Side-chain preferences of a minibinder directed against YtxJ

A tryptophan on a strand, flanked by loops bearing a histidine and a tyrosine, marked the site studied on the target, the bacillithiol system protein YtxJ from Chitinophagaceae. All structures and effects reported here were predicted by a structural model and, though plausible, remain unverified.

Target sequence: MQLTPLESLDQLKELSQSESKQVILKHNTTCPISKGVLQRLESTDAVIPGIATIHVLDLHAHRDVSDAIATQFGVEHQSPQLLVLQKGSCVYTEWGYDISAEATAEALEDVGN

Starting minibinder, 89 residues: ELRLRFEDSEGRDYFLYVWKSKKGKYNVSLEDERGDSQMLAVADNIEELKRELEAAIEYVRERLEGVELDIERIKREILENPSLVEKER

Predicted structure:
Amino acid sequence: MQLTPLESLDQLKELSQSESKQVILKHNTTCPISKGVLQRLESTDAVIPGIATIHVLDLHAHRDVSDAIATQFGVEHQSPQLLVLQKGSCVYTEWGYDISAEATAEALEDVGN
Amino acid sequence: ELRLRFEDSEGRDYFLYVWKSKKGKYNVSLEDERGDSQMLAVADNIEELKRELEAAIEYVRERLEGVELDIERIKREILENPSLVEKER
Repeated sequence: MQLTPLESLDQLKELSQSESKQVILKHNTTCPISKGVLQRLESTDAVIPGIATIHVLDLHAHRDVSDAIATQFGVEHQSPQLLVLQKGSCVYTEWGYDISAEATAEALEDVGN
Repeated sequence: ELRLRFEDSEGRDYFLYVWKSKKGKYNVSLEDERGDSQMLAVADNIEELKRELEAAIEYVRERLEGVELDIERIKREILENPSLVEKER
């Protein structure tokens, strides 16, 4: 999957309100576990059906966006943390070493359109 | 899960967690004074966990000055209470 930076509150708003599922990764650039998760998601073997892009939030650079995610969706601050947003809601979240494209794809099979 | 509270030199609370995931891997995480959690280490078995725990504690000591973490006590608690680690989320 391709990676695109998430750097602003305006971008977060657009992603959260999308009719299609949008994937965010809260990424800690100094953490080996977070780096490993990011590398696995960037792999050409990593597939989430219907998802071409992961929006990567650098937690050190954009704390305002990280705080907004936690507040808006009622999730704990965790790193690494993957969130799937759709129609103003967080429809899936996972954190730590358990983040994977496969686990995300399986979880999204249970989520309606 | 094993949950260990400690303080930095300014009296702020932190928590070190050791727990076993649904996929059967042991995890080490840190919850900081804001309640923010970060994953520090993962291990496939108890012996790896002890080694990964040492590295995780060193990472904490490098970032938080004045913390008091007794690694030998933590290792002893894991050895004497493996069910506490194995009863994780």

The binder's fourth strand paired with the target loop carrying His77 and Ser79, beside target Trp95. Substitutions were made only in the binder, and each mutant was built from and compared with the current lead.

The mutant p.Gln38Met/p.Leu40Ile altered the fourth strand, where Gln38 hydrogen-bonded to target Asn28 and Leu40 grazed target Ile33. It was predicted to be neutral and was not retained. Met38 lost the hydrogen bond, but new packing of binder Met39 on target Tyr97, and of binder Tyr59 on target Thr30 and Cys31, may have compensated.

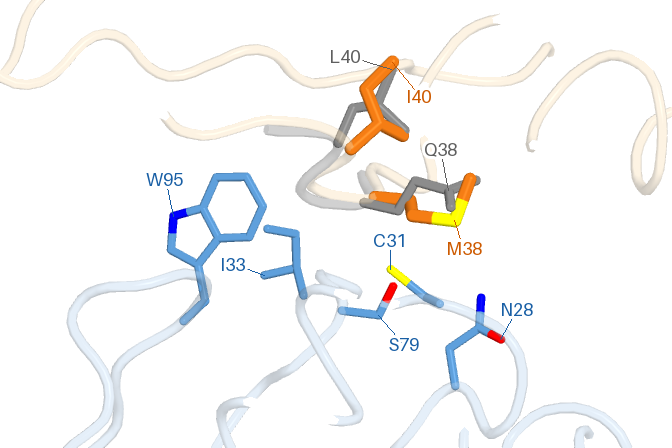
The p.Gln38Met/p.Leu40Ile substitutions, with old side chains in gray, new ones in orange and target Asn28, Ile33, Ser79 and Trp95 in blue. Dashes in these pictures mark polar contacts in a single prediction; the discussion ignores those that don't recur across predictions.

In p.Arg34Trp/p.Met39Val, the replaced loop arginine had formed a salt bridge with target Asp67 near the like-charged target Arg63. Met39, on the fourth strand, had rested against target Ile33, Trp95 and Gly96 and paired its backbone with target Ser79. Predicted binding was much weaker, and no reliable pose emerged. Short, branched valine may have lacked methionine's reach, although the tryptophan could also have contributed.

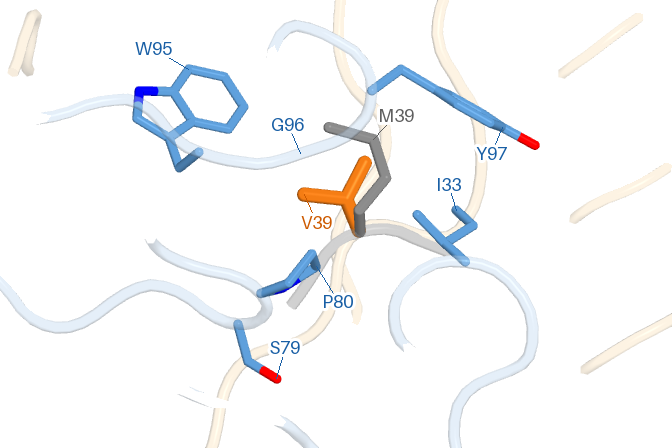
The p.Met39Val substitution among target Ile33, Trp95 and Gly96.

The same salt bridge and packing were at stake in p.Arg34Gln/p.Met39Asp. This was predicted to be severely damaging. The binder could not be placed with confidence, plausibly because a carboxylate is costly to bury among nonpolar groups.

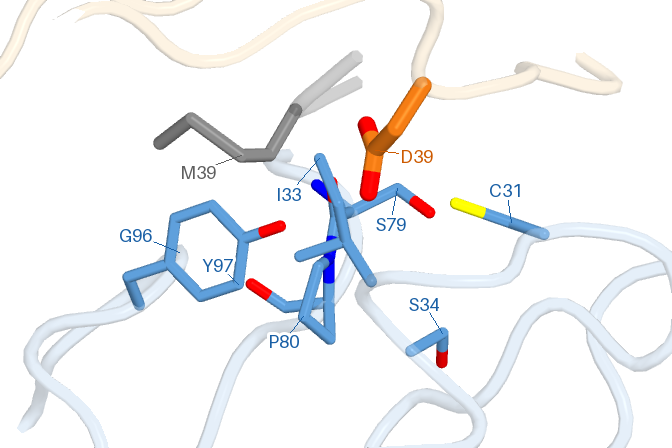
The p.Met39Asp substitution among target Ile33, Gly96 and Tyr97.

The mutant p.Arg34Glu/p.Ser37Pro reversed that loop charge and replaced a fourth-strand serine that touched target Trp95 and made backbone hydrogen bonds with target His77 and Ser79. It was predicted to be highly deleterious, leaving no dependable pose. Proline has no amide hydrogen and probably disrupted the pairing.

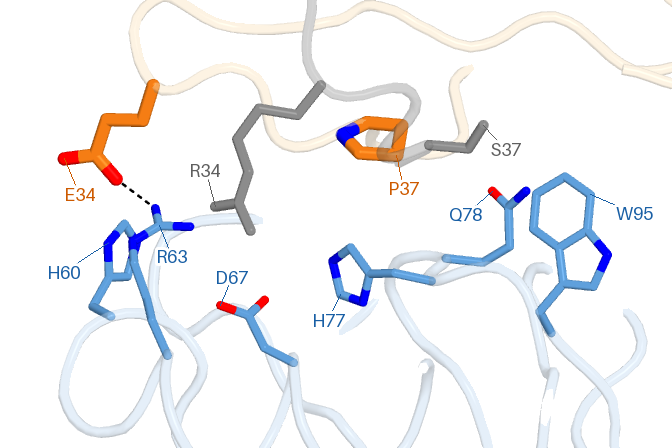
The p.Arg34Glu/p.Ser37Pro substitutions with target Arg63, Asp67, His77 and Trp95.

In p.Lys25Arg/p.Arg63Asn, the third-strand lysine had lain against target Tyr97, while the binder's own Arg63, in its first helix, had brushed target Thr30. The pair was predicted to be beneficial and became the current lead. Arg25 kept the tyrosine contact and added a salt bridge with target Asp98, a possible source of the gain. Binder Asn63 had no persistent contact, and binder Met39 now reached target Tyr97.

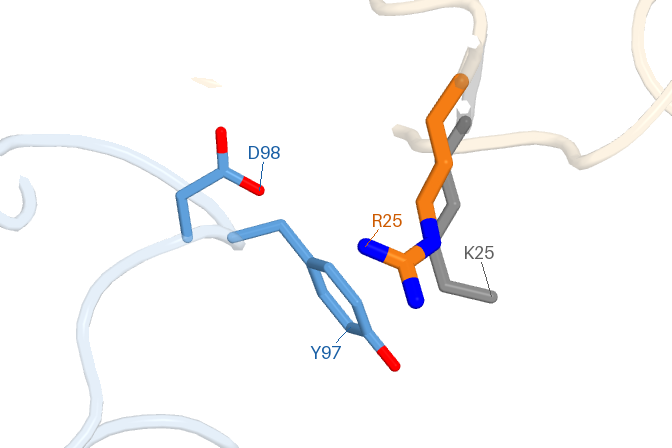
The p.Lys25Arg substitution beside target Tyr97 and Asp98.

Next, p.Arg25Lys/p.Ser37Glu reverted the salt-bridging arginine and replaced the backbone-paired serine beside target Trp95. Predicted binding was stronger, and this mutant became the current lead, still carrying Asn63. The bridge to target Asp98 disappeared, as did the contact of binder Met39 with target Tyr97, while Glu37 merely kept the serine's partners. The contacts therefore did not explain the gain.

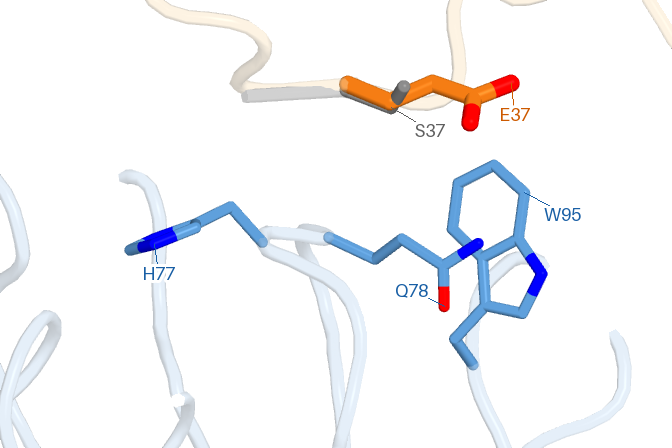
The p.Ser37Glu substitution beside target His77, Gln78 and Trp95.

The mutant p.Gly35Gln/p.Glu37Asn exchanged that glutamate together with a fourth-strand glycine in marginal contact with target His77. The result was predicted to be strongly deleterious. Both positions kept their contacts and binder Val42 gained target Ile33, but Tyr59, on the binder's first helix, left target Cys31 and Pro32, suggesting a shift in how the binder sat.

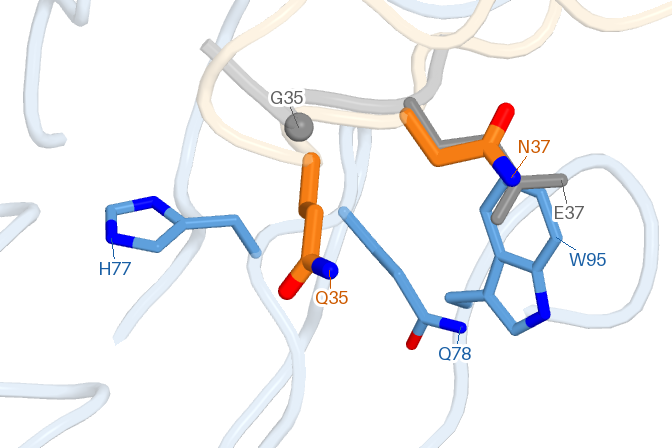
The p.Gly35Gln/p.Glu37Asn substitutions near target His77, Gln78 and Trp95.

With p.Lys23His/p.Glu37Ser, a loop lysine touching target Asp98 was replaced and the glutamate beside target Trp95 returned to serine. Predicted binding was far weaker. Both new residues retained the old partners, although binder Tyr59 lost target Cys31, a small change for so large an effect.

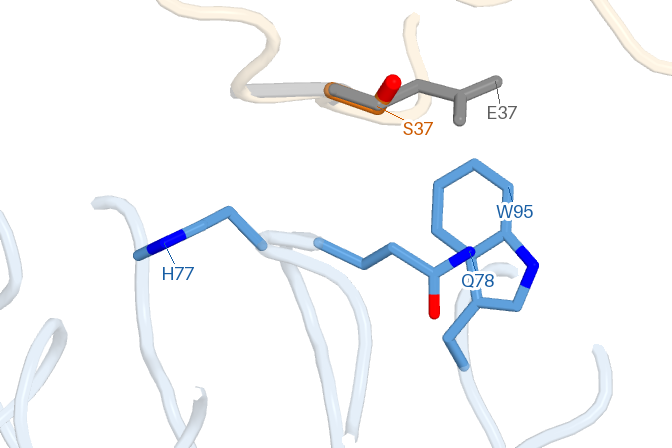
The p.Glu37Ser substitution near target His77, Gln78 and Trp95.

The mutant p.Glu37Asp/p.Arg89Met shortened the same glutamate and replaced the terminal arginine, which skimmed target Trp95. It was predicted to be very damaging. Binder Asp37 and Asp36 both lost hydrogen bonds to target His77, Met89 made no lasting contact, and binder Arg34 pressed against target Arg63. Negative charge alone at position 37 seemed insufficient, perhaps because aspartate suits strands poorly.

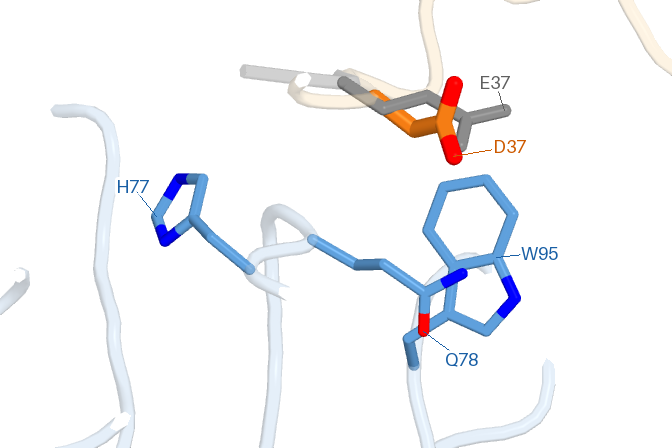
The p.Glu37Asp substitution with target His77, Gln78 and Trp95.

In p.Asp36Gln/p.Arg89Ser, that terminal arginine changed along with a fourth-strand aspartate that formed a salt bridge with target Arg63 and a hydrogen bond with target His77. Predicted binding was weaker. Gln36 still leaned on the histidine but made neither polar interaction, and Ser89 had no stable partner. These losses probably outweighed a new hydrogen bond from binder Glu37 to target Gln78.

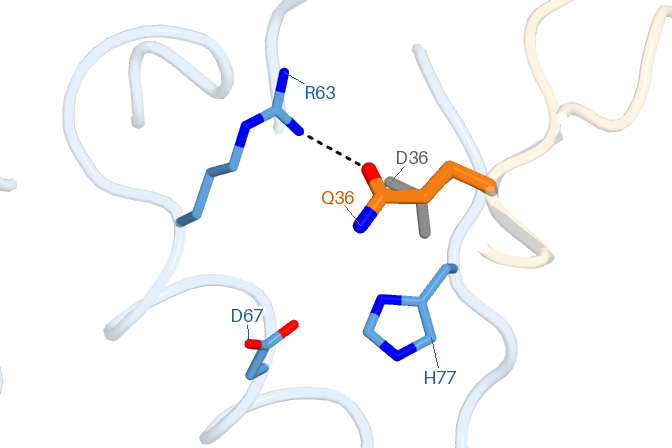
The p.Asp36Gln substitution with target Arg63, Asp67 and His77.

The mutant p.Glu37Asp/p.Leu40Tyr shortened the backbone-paired glutamate and enlarged the leucine bordering target Ile33. It was predicted to be severely deleterious, and no credible complex was obtained. The tyrosine's bulk may have compounded a cost of aspartate.

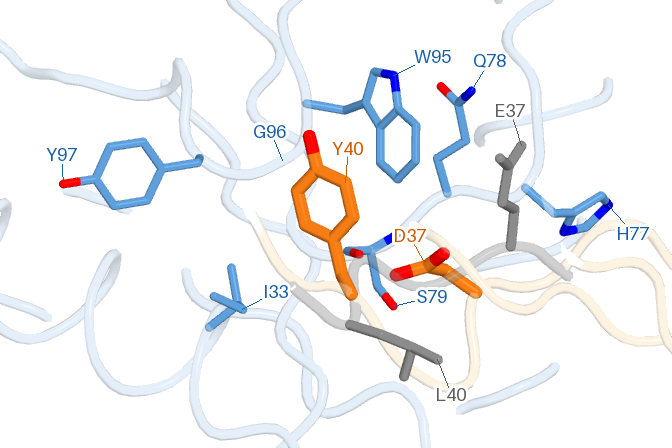
The p.Glu37Asp/p.Leu40Tyr substitutions laid onto the earlier design's pose, near target Ile33, His77 and Trp95.

In p.Trp19Leu/p.Gln38Asn, the second-strand tryptophan had packed against target Trp95 and the glutamine had bonded to target Asn28. Much weaker binding was predicted. Asn38 kept that bond and added one to target Ser79, and binder Met39 gained target Tyr97. However, Leu19 lost steady contact, binder Lys25 left target Tyr97, and binder Tyr59 lost a hydrogen bond to target Thr30. Lost aromatic packing seemed the likelier cause.

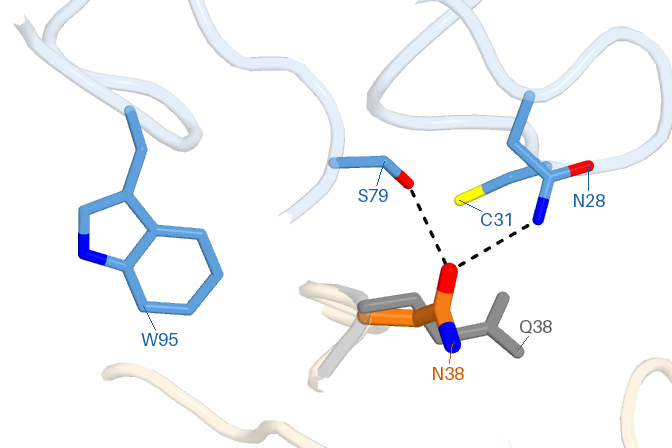
The p.Gln38Asn substitution with target Asn28, Ser79 and Trp95.

The mutant p.Lys23His/p.Leu40Val changed the lysine against target Asp98 and the leucine at the edge of target Ile33. It was predicted to be advantageous and became the current lead. Both contacts persisted and binder Met39 gained target Tyr97, although binder Asp36 and Tyr59 lost their hydrogen bonds to target His77 and Thr30, respectively. Valine's preference for strands may have helped. Since His23 was accommodated here, the earlier cost of p.Lys23His/p.Glu37Ser probably came from losing glutamate.

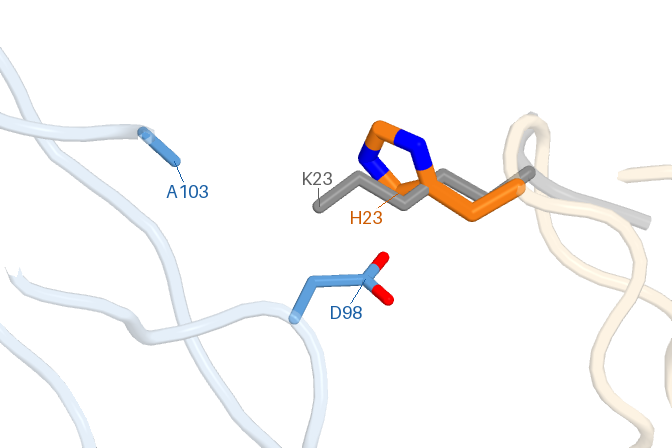
The p.Lys23His substitution near target Asp98 and Ala103.

In p.Arg34Gln/p.Tyr59His, the arginine had sat near target Arg63 and the tyrosine had covered target Thr30, Cys31 and Pro32. The combination was predicted to be highly damaging. Gln34 had no consistent partner, His59 packed only on target Pro32 while bonding to the backbone of target Thr30, and binder Gln38 lost its bond to target Asn28. The smaller, more polar ring probably covered this patch less well.

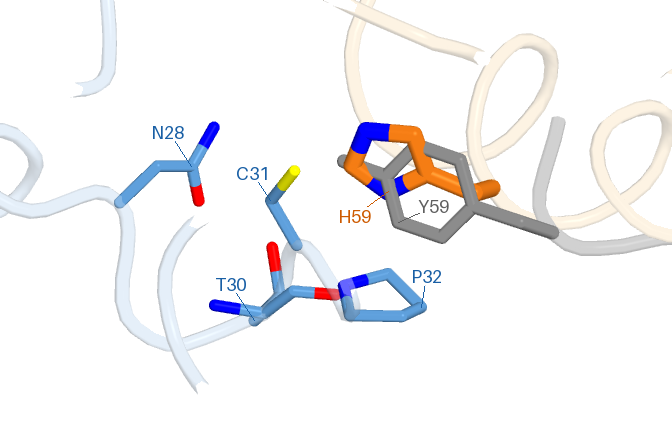
The p.Tyr59His substitution with target Asn28, Thr30, Cys31 and Pro32.

The mutant p.Glu37Ser/p.Met39Gln replaced two backbone-paired residues that both touched target Trp95. Predicted binding became far weaker. Ser37 kept the glutamate's contacts, whereas Gln39 lost the tryptophan and gained a hydrogen bond to the backbone of target Tyr97. Reduced nonpolar packing may have added to the apparent cost of serine.

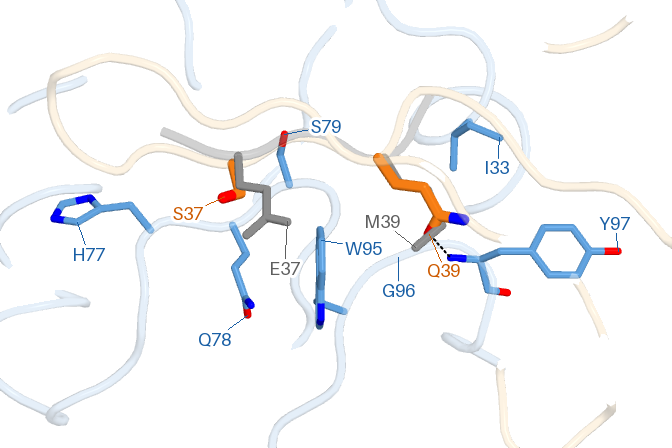
The p.Glu37Ser/p.Met39Gln substitutions among target Ile33, His77, Trp95 and Tyr97.

In p.Asp36Glu/p.Gln38Ile, the aspartate had rested on target His77 and the glutamine had bonded to target Asn28. This was predicted to be strongly deleterious, with no trustworthy pose. Isoleucine's side chain cannot hydrogen-bond, but that loss had been tolerated with methionine, so its branching or the longer acid may have been responsible.

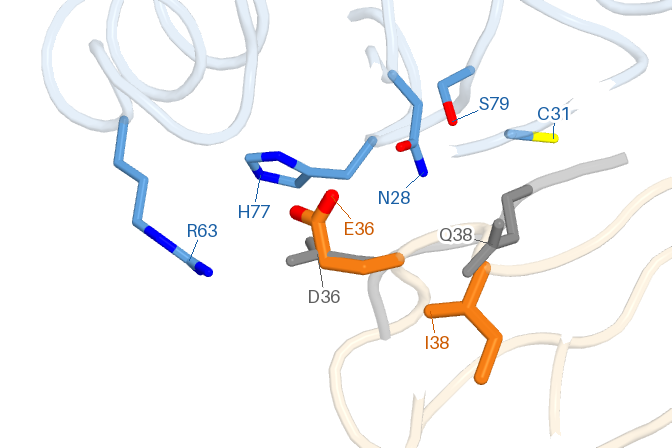
The p.Asp36Glu/p.Gln38Ile substitutions laid onto the earlier design's pose, near target Asn28, Arg63 and His77.

The best design overall was p.Lys23His/p.Ser37Glu/p.Leu40Val/p.Arg63Asn, with a confidently modelled interface and much stronger predicted binding than the start. Its contacts also included binder Ser29 against target Trp95 and a salt bridge from binder Lys22 to target Glu94.

Final sequence: ELRLRFEDSEGRDYFLYVWKSKHGKYNVSLEDERGDEQMVAVADNIEELKRELEAAIEYVRENLEGVELDIERIKREILENPSLVEKER

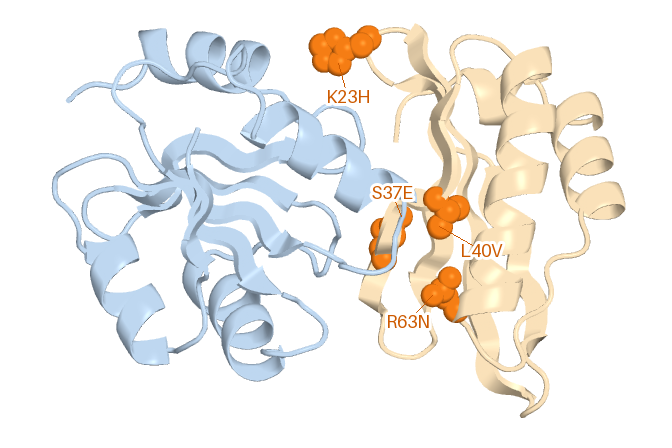
The final complex, with the target in pale blue, the binder in pale orange and side chains that differ from the start as orange spheres.

Although paired substitutions left individual contributions uncertain, the predictions favored a binder strand paired with target His77 and Ser79, carrying glutamate at position 37 and a long nonpolar methionine at 39 against target Ile33, Trp95, Gly96 and Tyr97. They also favored large aromatics, with Trp19 against target Trp95 and Tyr59 across target Thr30 to Pro32. Support came from aspartate at binder position 36, unbranched glutamine or methionine at 38, a compact aliphatic residue at 40, and lysine or arginine at 25 against target Tyr97. The predictions disfavored mutants with proline or shorter polar residues at 37, short or polar side chains at 39, smaller residues at 19 or 59, isoleucine at 38, or a bulky ring at 40.